Engineer: The target is C8E03_101721, a UPF0102 family protein from Bacillota. Its site is one face of a helix and the edge of a neighbouring strand, and the binder is a nanobody.

Target sequence: MNKRSLGDSYECIALLYLQAEGFEIIERNFRCKMGEIDIIAKKDGYLRFIEVKYRSDKRAGNPEEAVNCKKQRLISRSALYYMMKNGYSTDISCCFDVVAILGNEIRLYENAFEYCNDGKAL

Starting binder: QVQLVETGGGLVQPGGSLRLSCTASGFTISDYDMRWVRQAPGKGLEWLSGIDADTGTKTYADSVKGRFTISRDNAKNTLYLQMNSLQPDDTAVYFCAASVREVLGGNGRSKATGYWGQGTQVTVSS

Modelled complex:
Amino acid sequence: MNKRSLGDSYECIALLYLQAEGFEIIERNFRCKMGEIDIIAKKDGYLRFIEVKYRSDKRAGNPEEAVNCKKQRLISRSALYYMMKNGYSTDISCCFDVVAILGNEIRLYENAFEYCNDGKAL
Amino acid sequence: QVQLVETGGGLVQPGGSLRLSCTASGFTISDYDMRWVRQAPGKGLEWLSGIDADTGTKTYADSVKGRFTISRDNAKNTLYLQMNSLQPDDTAVYFCAASVREVLGGNGRSKATGYWGQGTQVTVSS
Repeated sequence: MNKRSLGDSYECIALLYLQAEGFEIIERNFRCKMGEIDIIAKKDGYLRFIEVKYRSDKRAGNPEEAVNCKKQRLISRSALYYMMKNGYSTDISCCFDVVAILGNEIRLYENAFEYCNDGKAL
Repeated sequence: QVQLVETGGGLVQPGGSLRLSCTASGFTISDYDMRWVRQAPGKGLEWLSGIDADTGTKTYADSVKGRFTISRDNAKNTLYLQMNSLQPDDTAVYFCAASVREVLGGNGRSKATGYWGQGTQVTVSS
């Protein structure tokens, strides 16, 4: 490896790991007014919105694999925006996954959290 | 702790052969789906070959089918990639990877855990 940033290396490893686990990558680093989504993919008939978390040092335990409620809301709103912008029906099956990278270990949590509706007034 | 250490890379001429090794410590390779992947200069990572933990089934990417052979020696806890008929576009860093999946419930919840080695450089040049 050249002297690239660690972030670039871990993102590439996450993408390959996802592809090896059967994910079809659609888009990376989607951004909108509501927030951002690290990876958008398809697998098992689901549109998948994936958060990538990095841990590069020696942390005891890994309680931070969960995505906090505020982040879940931002990802959920960004996902809805993405689906509307790209012509997906809001009835499409979708789920929210998390990839946690801890040194040389990668953990993938499929269906890690559900759509988090901050305000239910639609 | 868990480590995967790749060896066997180097410089070869077009048409040559190399055998890569990946020695695992901290886990038993027969319990994991084992894979070889590579990253060519300026390109993304490419999956090459794998062995299914449960069935022992070997799979290959079309780009290497017929030229590369994956195998493992469980007694040495080592994965191999025999690479024949190497061409310049096979130049890359080659990585060994392991993964295992746990189903956590009935609603599509699962956890997959993977490990990666640091890679070994293969250069095919005249």

How do they meet?

Analyst: The binder's CDR3 runs along target residues I106 to E110, pairing backbone to backbone, while its framework residues V37, L45 and W116 cover the target helix around I13 and L16. Numbering is sequential along each chain and follows no antibody scheme. All structures and effects on binding here come from computation, and none is measured.

Engineer: What does G to M at position 114 of the binder do?

Analyst: Predicted affinity rises. Glycine offers only a backbone hydrogen bond to target I106. Methionine keeps it and lays its side chain against target Y17 and I106, probably burying more nonpolar surface. This mutant becomes the parent sequence, the one that further edits build on and are compared with.

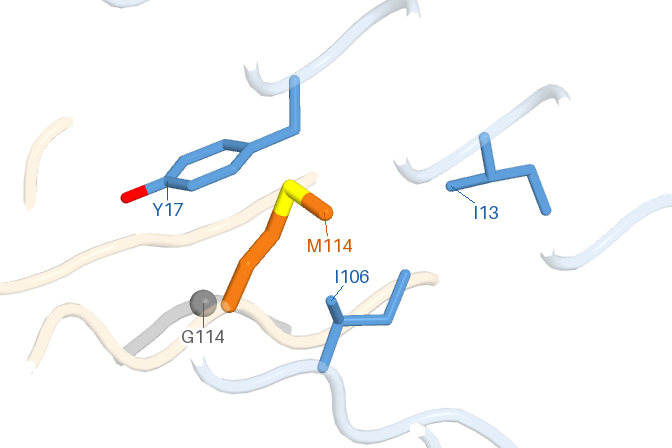
G to M at position 114, with the old side chain gray, the new one orange, and target I13, Y17 and I106 blue. Only one of the repeated predictions is pictured each time, with dashes for its possible hydrogen bonds; only those that persist from model to model count as bonds in the text.

Engineer: And A to T at position 112?

Analyst: The mutant is predicted to bind more tightly and becomes the parent sequence. The backbone bond to target L108 stays, but alanine's contact with target Y17 goes. Binder L45 also leaves target C12, and binder R101 loses its salt bridge to target E21. These contacts don't explain the gain, though threonine's branched side chain may favor a strand-like backbone.

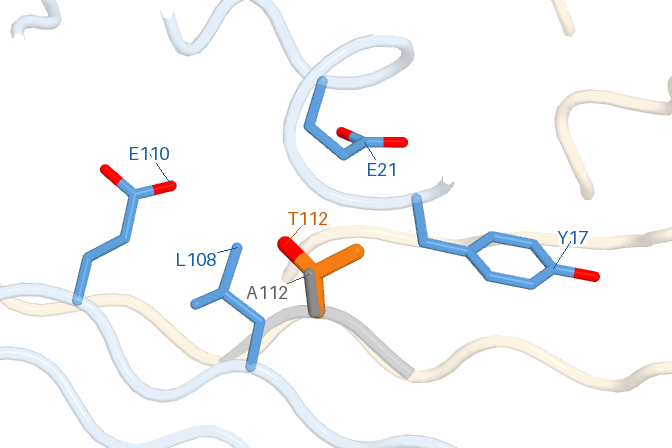
A to T at position 112, with target Y17, E21, L108 and E110.

Engineer: What about T to N at position 112?

Analyst: That is a large predicted loss. Asparagine keeps the backbone bond to target L108 and both touches and hydrogen-bonds to target Y17, while binder W116 gains contact with target I106. The added contacts may come at a cost, since asparagine is longer than threonine and less suited to a strand.

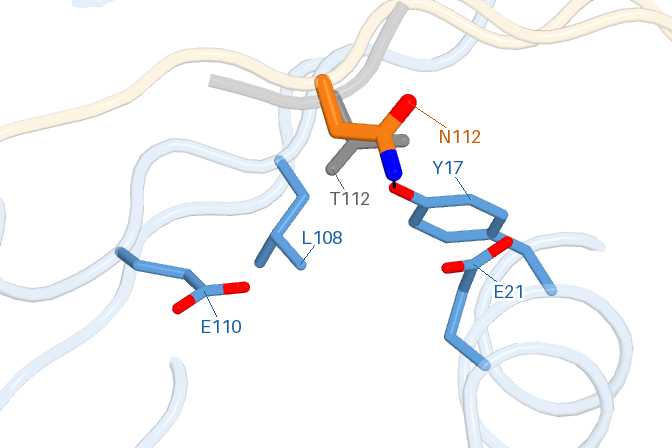
T to N at position 112, beside target Y17, E21, L108 and E110.

Engineer: How does K to I at position 111 fare?

Analyst: Predicted affinity is about unchanged, so the parent sequence keeps lysine. Either side chain rests on target Y109, which suggests that this contact needs a hydrocarbon surface more than a charge. Binder Y115 gains a hydrogen bond to target E105, with no evident benefit.

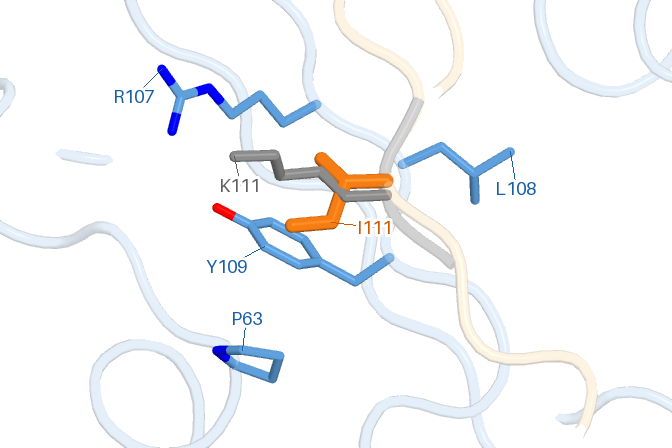
K to I at position 111, with target P63, R107, L108 and Y109.

Engineer: And S to T at position 110?

Analyst: It is expected to make little difference, and serine stays. Both residues pair with target E110 through the backbone, a bond that the extra methyl group apparently leaves alone.

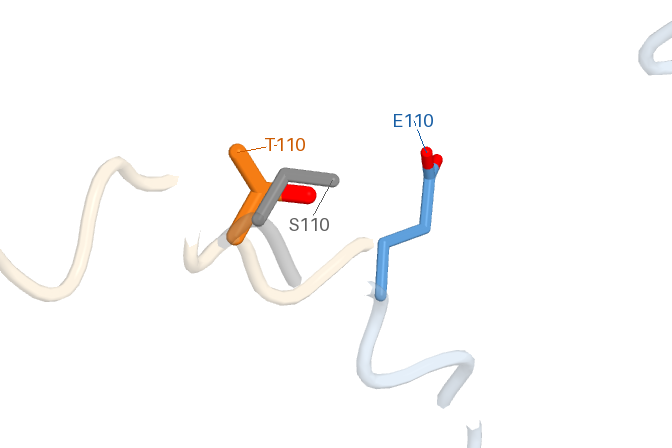
S to T at position 110, next to target E110.

Engineer: What happens with K to F at position 111?

Analyst: Predicted affinity falls sharply. The ring keeps lysine's contact with target Y109 and reaches target R107, and binder Y115 gains a hydrogen bond to target E105. However, binder N107 and R109 both lose contacts with target N111, so the bulky ring may displace the neighbouring stretch of CDR3.

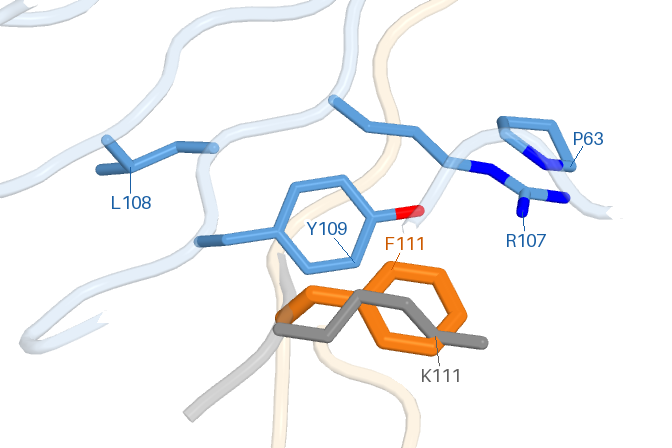
K to F at position 111, among target P63, R107, L108 and Y109.

Engineer: Suppose R to H at position 109 comes with Y to H at position 115.

Analyst: The pair is expected to hurt. Binder R109 forms a salt bridge with target E64 and leans on target N111, whereas histidine hydrogen-bonds to the backbone of target E110 and N111. At binder position 115, either ring touches target E105. The loss can't be assigned to one edit.

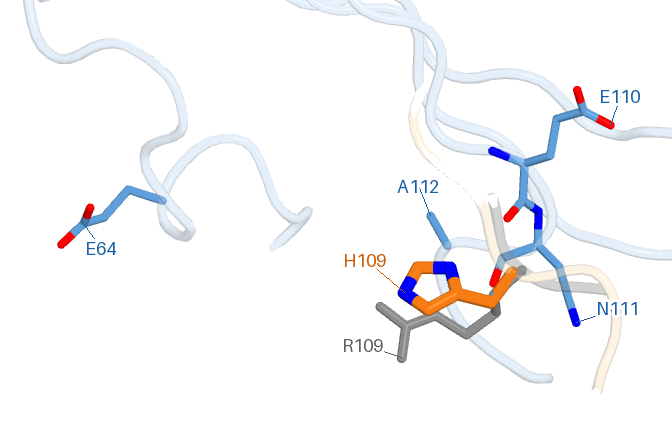
R to H at position 109, with target E64, E110, N111 and A112.

Engineer: What about Y to N at position 115, alone?

Analyst: This mutant is predicted to bind more weakly. Asparagine still touches target E105, so the contacts give no clear reason. Tyrosine's broad ring may simply cover that side chain better.

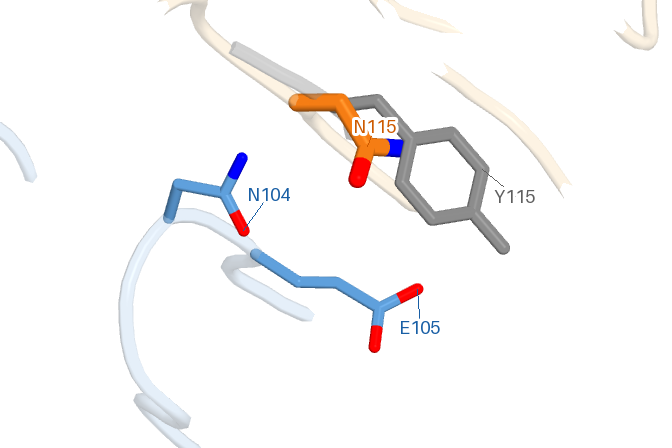
Y to N at position 115, beside target N104 and E105.

Engineer: In CDR1, what does R to F at position 35 do?

Analyst: It brings a predicted loss. Arginine's salt bridge to target E21 gives way to a ring contact with target Y17, and binder W116 gains contact with target I106. In this parent sequence, the added nonpolar contact seems not to repay the lost charge pair.

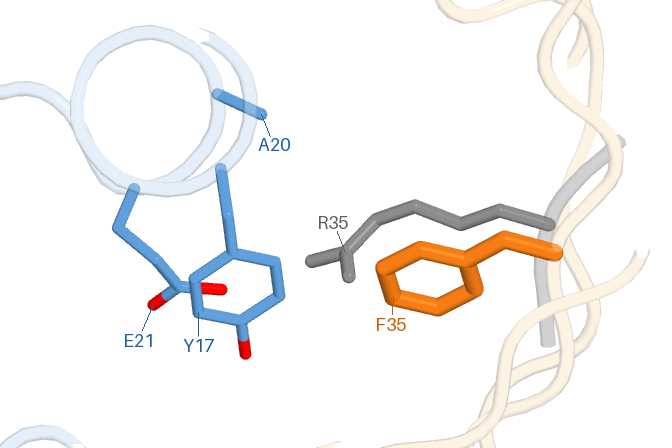
R to F at position 35, with target Y17, A20 and E21.

Engineer: And S to F at position 99 together with Y to A at position 115?

Analyst: Predicted affinity falls steeply. In the parent sequence, binder S99 just grazes target E21, and binder Y115 lies against target E105. The mutant's placement is too uncertain to read contacts from. Crowding by the new ring and removal of the old one are both possible causes.

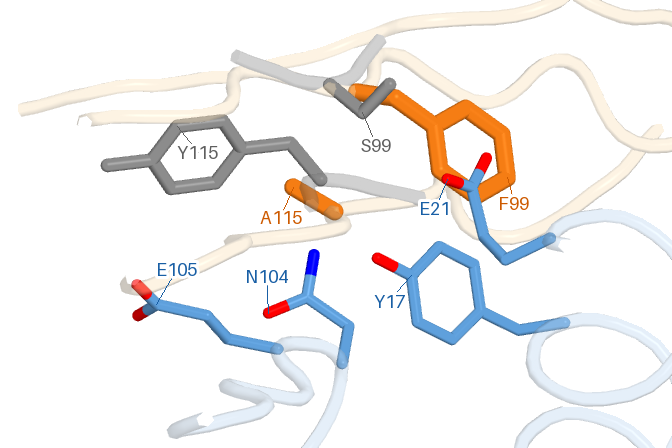
S to F at position 99 and Y to A at position 115, with target Y17, E21, N104 and E105.

Engineer: How about T to D at position 112?

Analyst: It is expected to hurt badly. Aspartate retains the backbone bond to target L108, contacts target Y17 and L108, and hydrogen-bonds to that tyrosine. It also puts a negative charge near target E21 and E110, and repulsion probably adds to its poor fit in a strand.

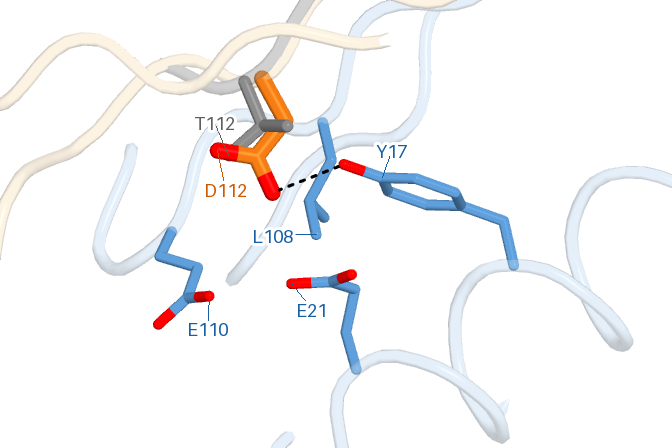
T to D at position 112, near target Y17, E21, L108 and E110.

Engineer: And T to F at position 112?

Analyst: The mutant is predicted to bind far more weakly. The backbone bond survives, and the ring presses against target Y17, E21, L108 and E110. It is plausibly too big for the space, and may shield the two glutamates from water.

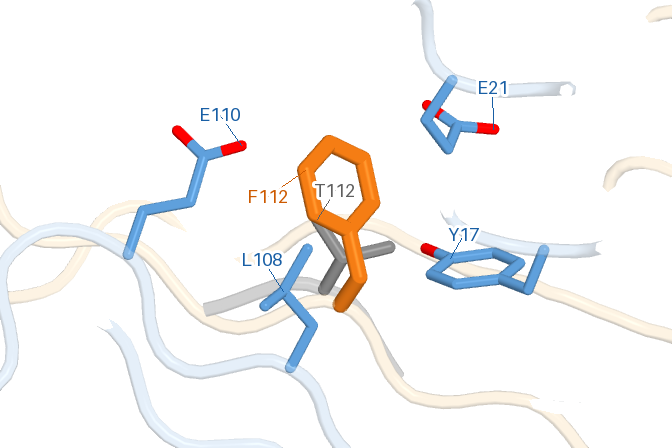
T to F at position 112, among target Y17, E21, L108 and E110.

Engineer: What follows from R to I at position 109 plus M to G at position 114?

Analyst: Predicted affinity falls. Isoleucine gives up the salt bridge to target E64 and only brushes target E110 and N111. Glycine keeps the backbone bond to target I106 but lacks methionine's side-chain contacts with target Y17 and I106. Either edit, or both, could be responsible.

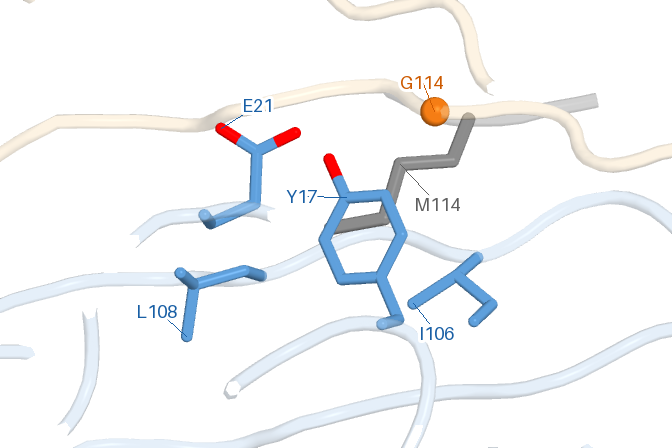
M to G at position 114, with target Y17, E21, I106 and L108.

Engineer: And R to Q at position 109 with K to I at position 111?

Analyst: Predicted binding holds about level, and the parent sequence stays. Glutamine loses the salt bridge to target E64 but remains against target N111 and hydrogen-bonds to its backbone. Isoleucine takes lysine's place on target Y109. The salt bridge therefore looks dispensable, at least in this combination.

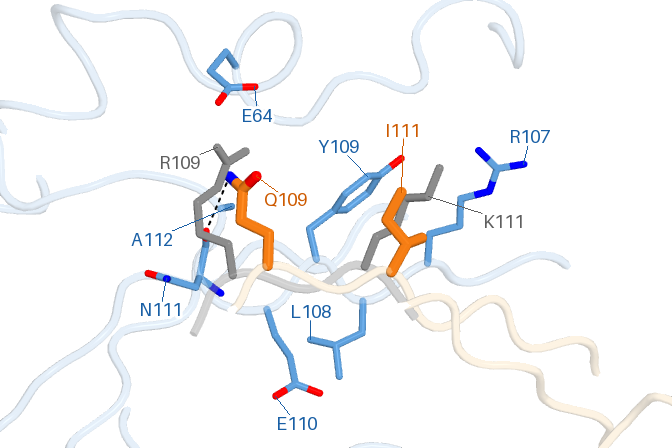
R to Q at position 109 and K to I at position 111, with target E64 and R107 through A112.

Engineer: What does T to W at position 112 give?

Analyst: A large predicted loss. Tryptophan preserves the backbone bond and adds contacts with target Y17, E21 and L108. As with phenylalanine, the likely trouble is too much bulk between the target's helix and strand.

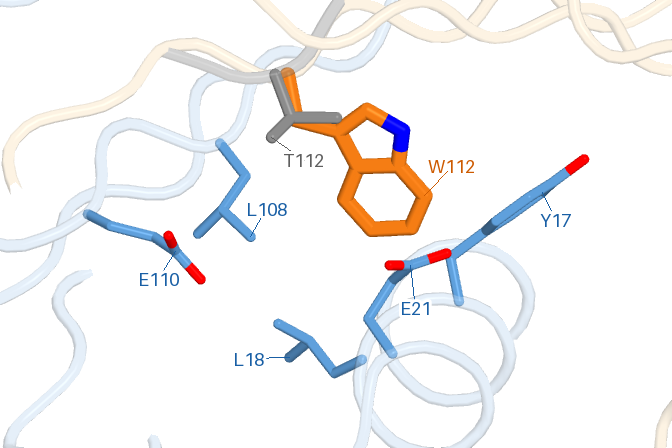
T to W at position 112, with target Y17, L18, E21, L108 and E110.

Engineer: How about T to L at position 112 with M to H at position 114?

Analyst: Together they are expected to hurt greatly. Both backbone bonds persist. Leucine adds contacts with target E21 and L108, while histidine touches target Y17 but loses methionine's side-chain contact with target I106. Crowding by leucine would fit the other mutants at that position, but histidine may contribute too.

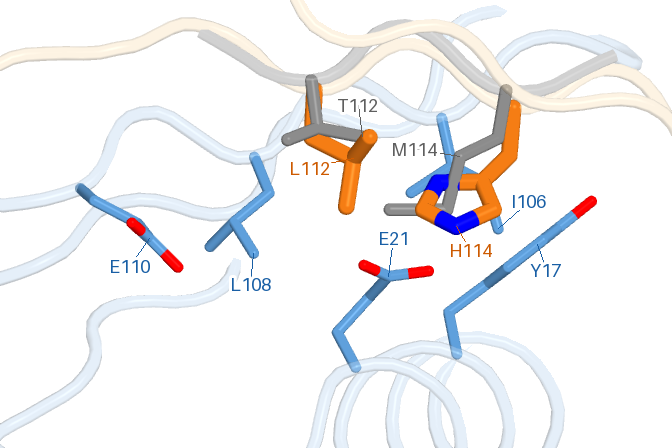
T to L at position 112 and M to H at position 114, with target Y17, E21, I106, L108 and E110.

Engineer: And K to I at position 111 with M to G at position 114?

Analyst: That is a predicted gain, and both edits enter the parent sequence. Isoleucine stays on target Y109, and glycine keeps only the backbone bond to target I106. With methionine gone, the backbones of binder A98 and Y115 hydrogen-bond to target Y17. Binder T112 now touches target E21, while binder R35 loses its salt bridge there.

Isoleucine alone makes little predicted difference, so glycine appears to help in this setting, perhaps by letting target Y17 approach the binder's backbone. That depends on its neighbours, since methionine is preferred when the binder has K111 and A112.

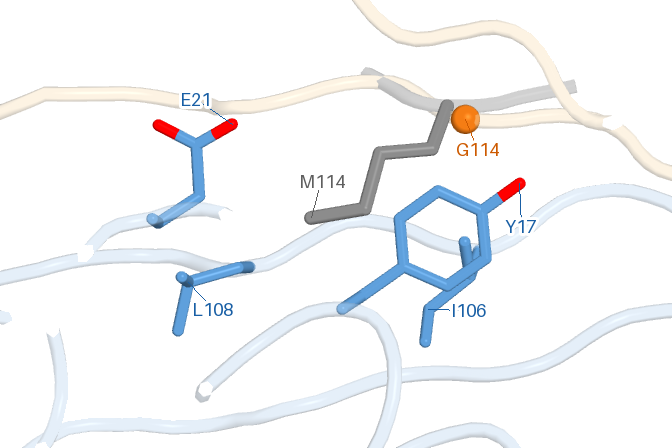
M to G at position 114, beside target Y17, E21, I106 and L108.

Engineer: Which design ranks best overall?

Analyst: That mutant does. It is predicted to bind far more tightly than the start, and its interface is modelled with confidence. Position 114 is back to glycine, so the net edits are K to I at position 111 and A to T at position 112.

Final binder: QVQLVETGGGLVQPGGSLRLSCTASGFTISDYDMRWVRQAPGKGLEWLSGIDADTGTKTYADSVKGRFTISRDNAKNTLYLQMNSLQPDDTAVYFCAASVREVLGGNGRSITTGYWGQGTQVTVSS

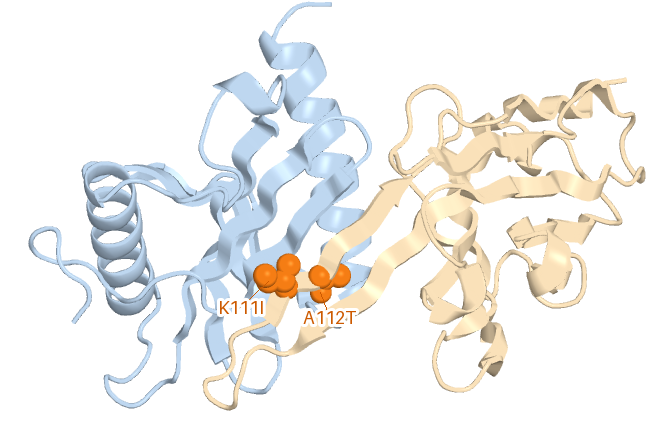
The whole final complex, with the target pale blue, the binder pale orange, and the changed side chains, binder I111 and T112, as orange spheres.

Engineer: So what does this target want from a binder?

Analyst: The predictions favor a CDR3 that pairs with the target's strand, joining binder positions 110, 112 and 114 to the backbones of target E110, L108 and I106. Alongside it, nonpolar binder residues V37, L45 and W116 cover the helix, although no edit tests them.

At binder position 112 they favor small, branched threonine over alanine, and strongly disfavor asparagine, aspartate and aromatic rings, even though these make additional contacts. Position 111 accepts lysine or isoleucine against target Y109, but not phenylalanine. Position 114 is best chosen with its neighbours, with glycine favored beside binder I111 and T112.

Binder position 110 takes serine or threonine, and position 109 takes arginine or, alongside I111, glutamine. The predictions also favor keeping binder Y115 against target E105 instead of shrinking it to asparagine, and avoiding phenylalanine in place of binder R35 near the acidic target E21.